# A minibinder against a Hyphomicrobiales bacteriophage protein

The binder covers a long, largely nonpolar surface on its target, a bacteriophage protein from Hyphomicrobiales. This surface takes in an exposed strand edge, neighbouring helices and the N-terminal tail. The 67-residue minibinder meets it with a loop, a short strand and two helices. All structures and effects here are a structural model's predictions, plausible but not checked by experiment.

Target sequence: MTIKITKDRVPDILRAIKDLTSKEVLVGIPDTDAGRDEGAISNAEIGYLMETGSPAQNIPERPHLVPGVESAREKIEKRLKAGAQAALSGKASDVDATLTAVGITAENAVKAKITDGPFTPLSPKTLAKRRARGRTGEKPLIDTGQYRRAITHVVRKKGD

Starting binder: QKNRPQYQAPNVFGLWMPIGLDFQLPVFKEDRELVAELLKKNPDQAEQLEEIIKGLDEIIAKLEREV

Each design makes one substitution in the running best, which is initially the starting binder, and is compared with it. Only substitutions that improve predicted binding are carried forward.

## The strand and the loop between the helices

Binder Ile19, in the strand, forms a backbone hydrogen bond with target Val25 and rests against Val25, Val27, Val69, Ile76 and Val102. What does Ile19→Tyr do?

Prediction: Predicted binding is about the same. The binder shifts, and tyrosine touches target Val25, Leu80 and Val102 without the hydrogen bond. New contacts from the binder's N-terminal loop may offset the losses.

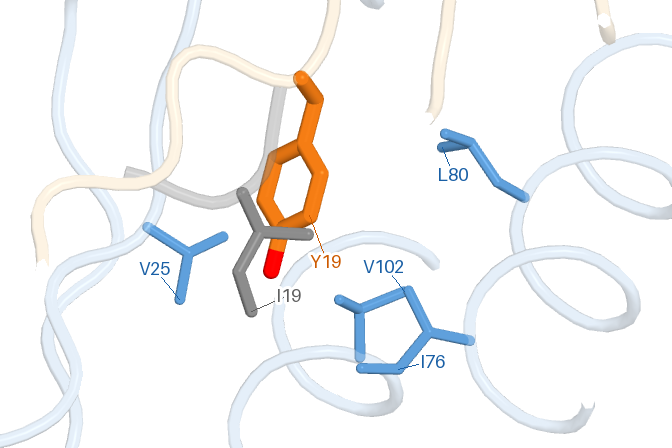
Ile19→Tyr, with the old binder laid onto the new pose, shows the old side chain in gray, the new in orange, and target Val25, Ile76, Leu80 and Val102 in blue. The close-ups each come from a single predicted structure, whose polar contacts are dashed; a bond that most other predictions lack is treated as absent in the text.

Between the helices, binder Gln45 grazes target Ile3, Lys4 and Ile5. How does Gln45→Met fare?

Prediction: The predicted effect is neutral. Methionine settles against target Ile5 and Thr6, but binder Glu47 loses a salt bridge and Gln48 a hydrogen bond, perhaps cancelling the gain.

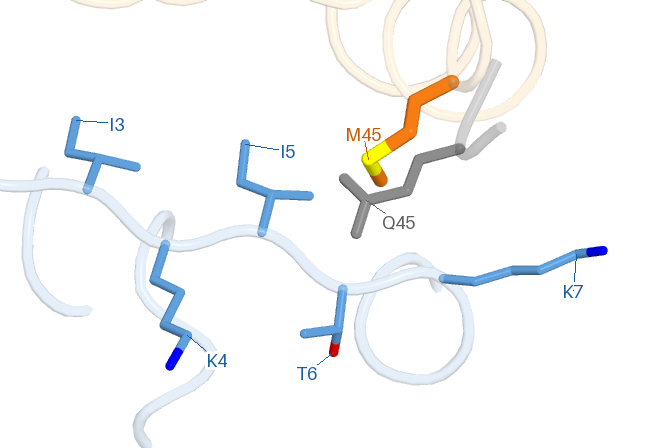
Gln45→Met is shown beside target Ile3 through Lys7.

## The helical face

In the first helix, binder Phe28 lies against target Ile17, Leu20 and Thr21. What follows from Phe28→Ile?

Prediction: Predicted binding is much stronger, and this design becomes the running best. Isoleucine keeps only the Thr21 contact, while binder Gln24 gains a hydrogen bond to the backbone of target Lys23 and binder Leu63 reaches Thr21. Although some contacts elsewhere disappear, the smaller side chain may let both helices seat better.

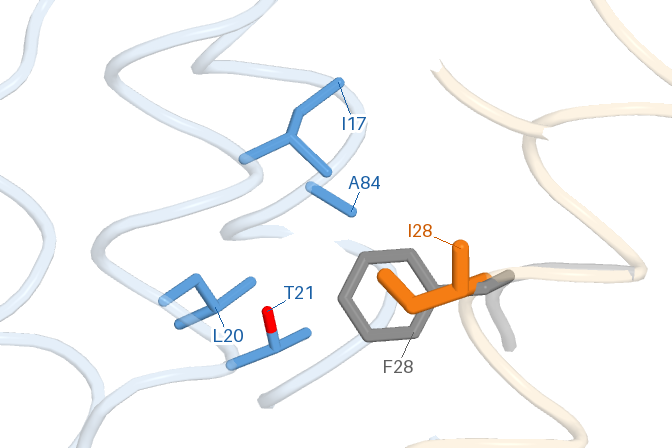
Phe28→Ile appears with target Ile17, Leu20, Thr21 and Ala84.

Binder Leu56, in the second helix, contacts target Ile17. What happens with Leu56→Arg?

Prediction: The predicted effect is strongly negative. Arginine only brushes Ile17, and binder Glu47, Gln48 and Ile52 lose contacts, though Tyr7 gains some. A charge on this nonpolar patch probably unsettles the helix.

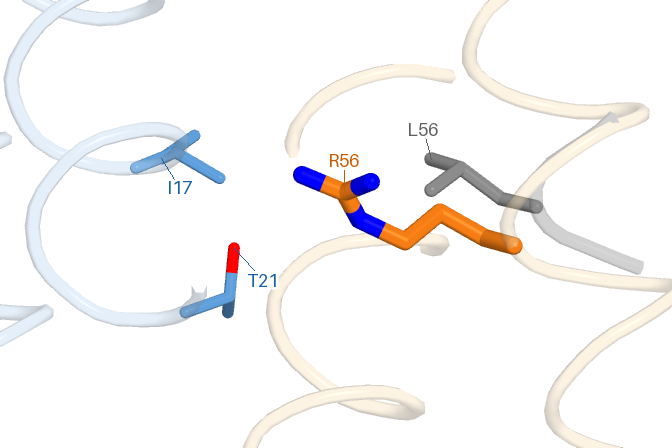
An overlay shows Leu56→Arg near target Ile17 and Thr21.

## The N-terminal loop and the strand

In the running best, loop residue Pro10 lightly touches target Arg156 and Asp160. What is the effect of Pro10→Asp?

Prediction: Predicted binding is essentially unchanged. Aspartate only skims Arg156, so the opposite charges apparently form no lasting pair.

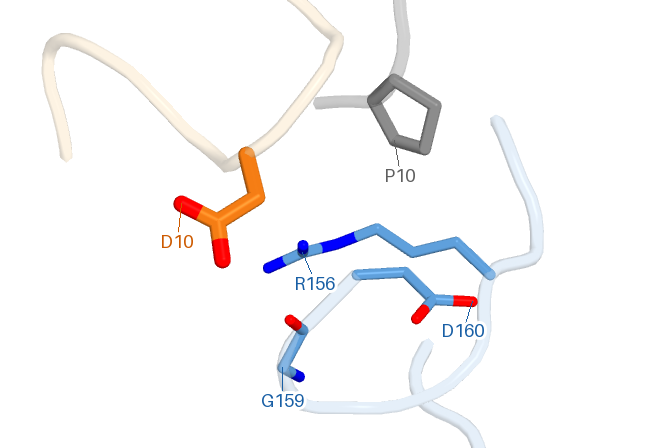
Pro10→Asp is overlaid beside target Arg156, Gly159 and Asp160.

The binder's strand residue Met17 pairs its backbone with target Val27 and nestles among Leu65, Val66 and Val69. How does Met17→Leu compare?

Prediction: Predicted binding is weaker. Leucine keeps the same partners, so the contacts do not explain the loss. Unbranched, flexible methionine may simply fit better.

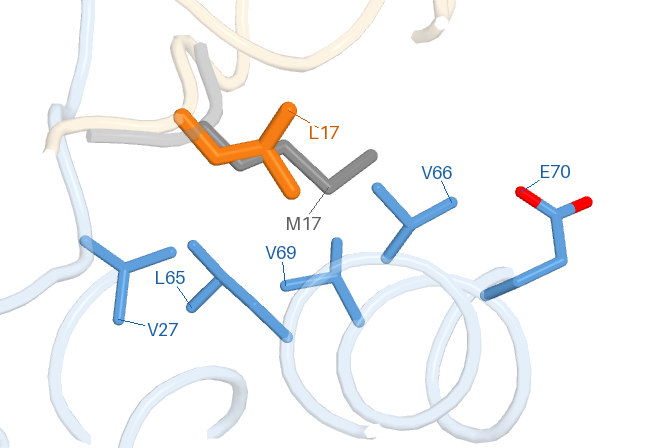
Met17→Leu is drawn with target Val27, Leu65, Val66, Val69 and Glu70.

## The second helix

Binder Glu51 leans on target Val10. What comes of Glu51→Asp?

Prediction: There is no appreciable change in predicted binding. The shorter aspartate just reaches target Val10 and Leu14, suggesting that close packing here contributes little.

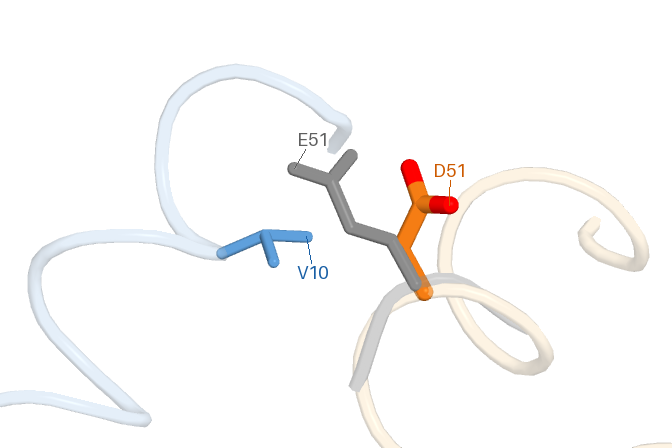
Glu51→Asp is shown next to target Val10.

## Along the N-terminal loop

Binder Phe13 shares a backbone hydrogen bond with target Asp31. What does Phe13→Leu do?

Prediction: The predicted effect is neutral. The bond persists, presumably because it does not depend on the aromatic ring.

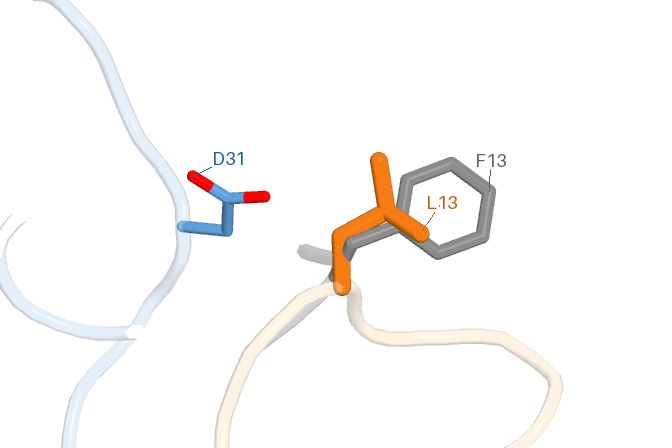
Phe13→Leu appears beside target Asp31.

Binder Pro10 still makes only glancing contact with target Arg156 and Asp160. How does Pro10→Lys fare?

Prediction: Predicted binding stays level. The lysine's backbone hydrogen-bonds to Arg156, while its side chain bonds to the backbone of target Gly159 and lies against Asp160. Since neither charge helps here, these contacts probably add little.

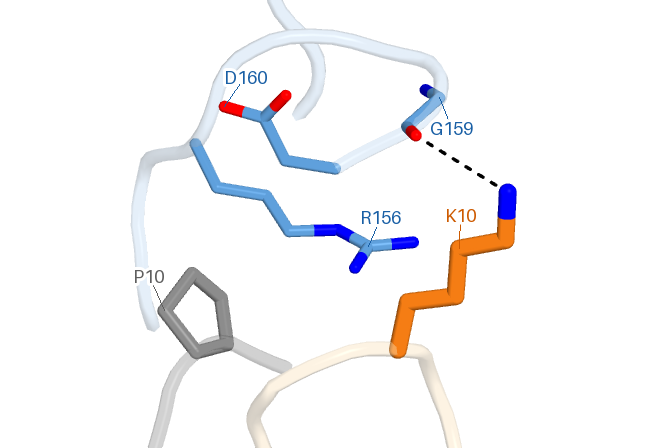
An overlay shows Pro10→Lys with target Arg156, Gly159 and Asp160.

Near the binder's N-terminus, Lys2 has no lasting contact with the target. What follows from Lys2→Arg?

Prediction: Predicted binding is effectively unchanged. Arginine keeps the positive charge and grazes target Glu61, likely too lightly to matter.

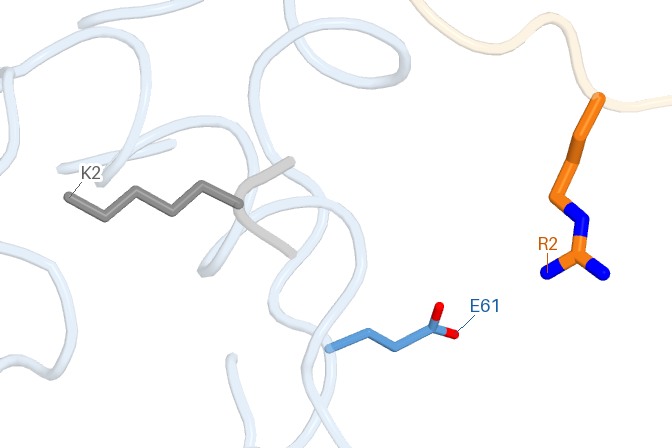
Lys2→Arg is overlaid near target Glu61.

Just before the strand, binder Leu15 pairs its backbone with target Ile29 and touches Gly47, Tyr48 and Leu65. What happens with Leu15→Asp?

Prediction: The predicted effect is negligible. Aspartate meets target Ala44 and Tyr48 and keeps the backbone hydrogen bond, which may matter more than a nonpolar side chain.

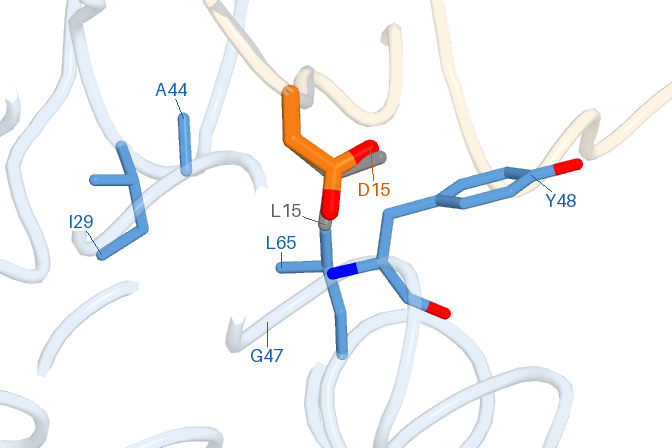
Leu15→Asp is drawn among target Ile29, Ala44, Gly47, Tyr48 and Leu65.

Starting from the same leucine and its contacts, what does Leu15→Ile do?

Prediction: Predicted binding holds steady. Isoleucine touches target Ala44, Tyr48 and Leu65 and retains the bond to Ile29, again pointing to a backbone role.

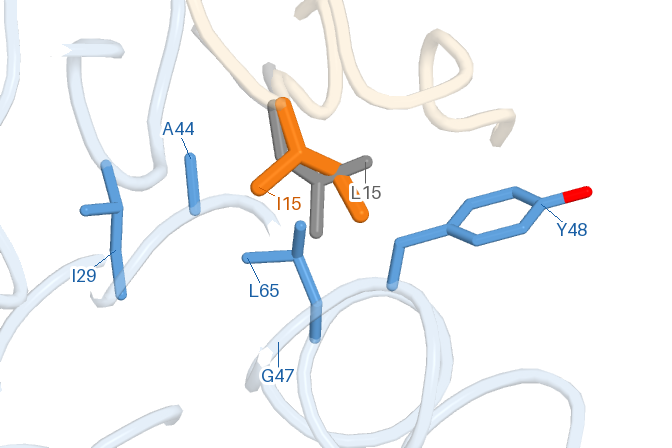
Leu15→Ile appears with target Ile29, Ala44, Gly47, Tyr48 and Leu65.

Binder Pro5 makes no consistent contact with the target. How does Pro5→Glu compare?

Prediction: Predicted binding is about the same. Binder Tyr7 picks up target Glu51 and Thr52, but the new glutamate finds no partner and probably faces solvent.

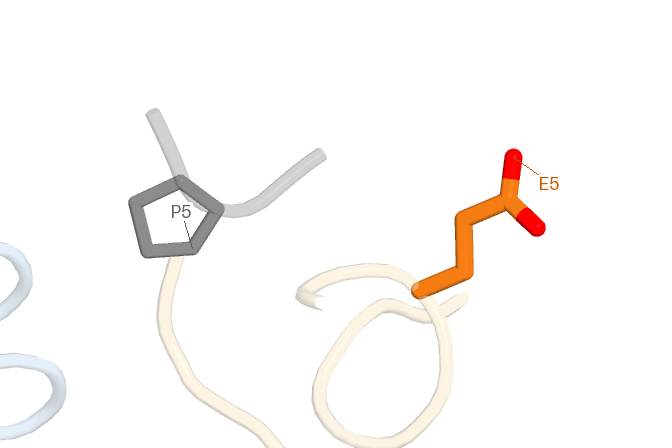
Pro5→Glu is overlaid with no target residue close enough to draw.

## The helices and their nonpolar partners

In the binder's first helix, Asp31 sits against target Ala84. What is the effect of Asp31→Ile?

Prediction: Predicted binding is improved, making this design the running best. Isoleucine also contacts Ala84, so no new partner explains the gain. A nonpolar side chain likely suits alanine's methyl group better than a carboxylate that must shed water.

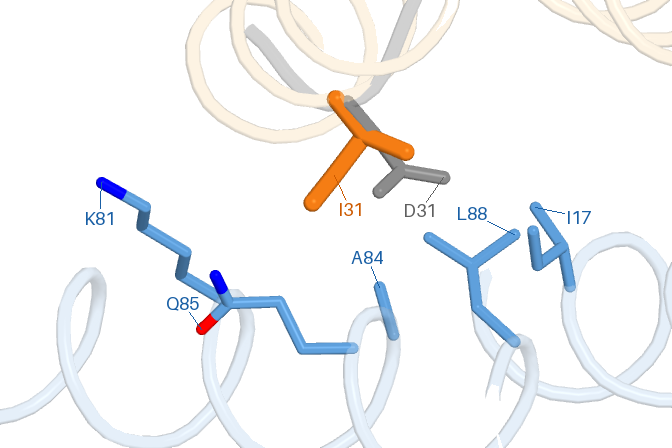
Binder Asp31→Ile is shown with target Ile17, Lys81, Ala84, Gln85 and Leu88.

In the second helix, binder Ile52 presses on target Ile5 and Val10. What comes of Ile52→His?

Prediction: Predicted binding is sharply reduced. Histidine keeps Val10 but trades Ile5 for target Leu14, and among other rearrangements binder Val35 loses target Leu88. The flat, polar ring probably fits poorly in this aliphatic cluster.

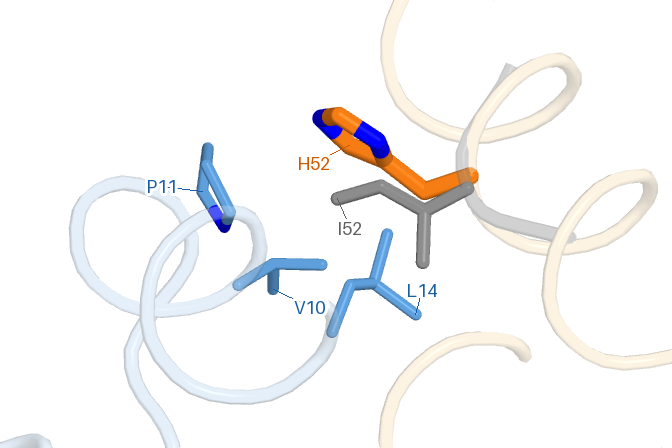
An overlay shows Ile52→His near target Val10, Pro11 and Leu14.

## The loop leading into the strand

Binder Asn11 has no regular partner on the target. What does Asn11→Pro do?

Prediction: The predicted effect is neutral. Proline has no partner either, while binder Leu15 gains packing with target Ile29 and binder Pro5 loses a contact with target Val66. The loop seems to tolerate a stiffer backbone here.

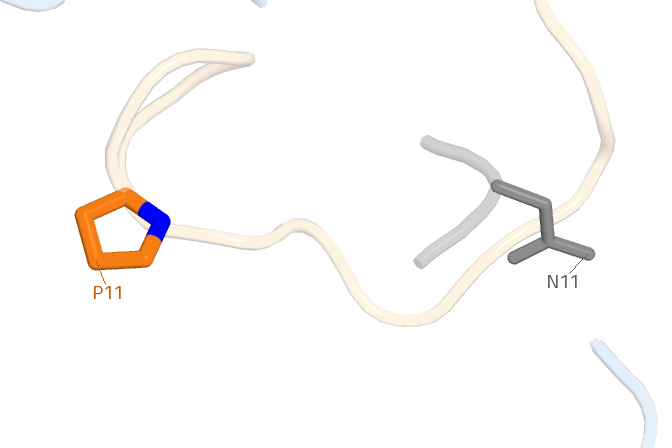
Asn11→Pro is overlaid with no target residue in drawing range.

Binder Phe13 still holds target Asp31 through a backbone hydrogen bond. How does Phe13→Pro fare?

Prediction: Predicted binding remains much the same. The bond survives, and nearby loop residues gain contacts with target Leu26 and Arg156. As with leucine, the backbone appears to be what counts.

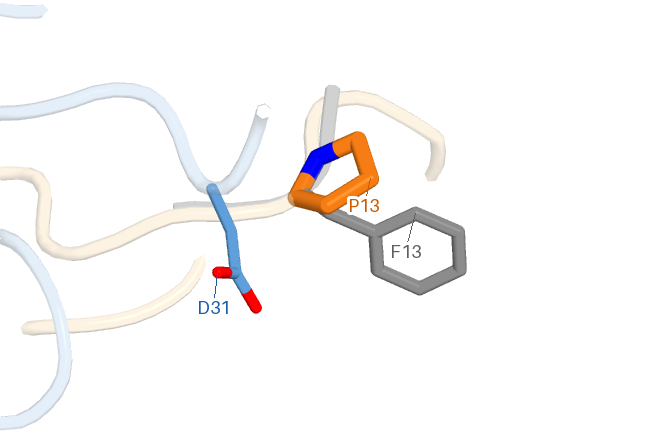
Phe13→Pro is drawn beside target Asp31.

## The whole interface

The best design overall carries Phe28→Ile and Asp31→Ile, and its predicted binding is much stronger than the starting binder's.

Final binder: QKNRPQYQAPNVFGLWMPIGLDFQLPVIKEIRELVAELLKKNPDQAEQLEEIIKGLDEIIAKLEREV

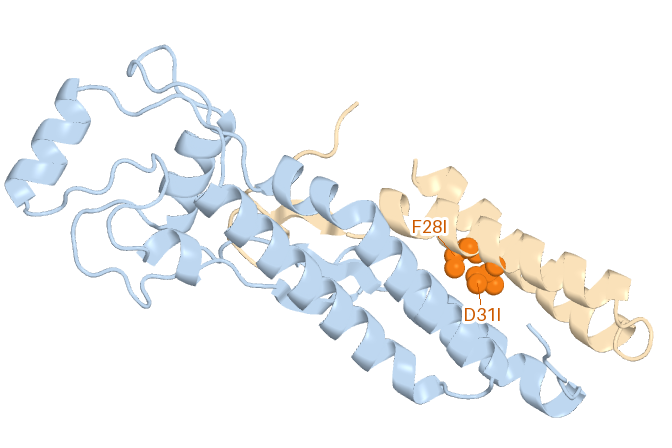
The final complex shows the target in pale blue and the binder in pale orange, with Phe28→Ile and Asp31→Ile as orange spheres.

The predictions favor aliphatic side chains where the binder's helices meet the target's. Isoleucine is preferred to bulky phenylalanine at binder position 28, by target Thr21, and to charged aspartate at position 31, by target Ala84. Binder Ile52 and Leu56 cover target Ile5, Val10 and Ile17. Histidine at 52 and arginine at 56 are the substitutions most clearly to avoid.

Along the strand edge, the favored design pairs its backbone with target Val25, Val27, Ile29 and Asp31, with methionine preferred to leucine at binder position 17. Binder Trp16 and Phe23 also pack broadly, though no design tests them, and position 19 accepts tyrosine with a shifted pose. The loop positions tried and position 51 show no clear preference, so extra contacts at these margins should not be assumed to strengthen predicted binding.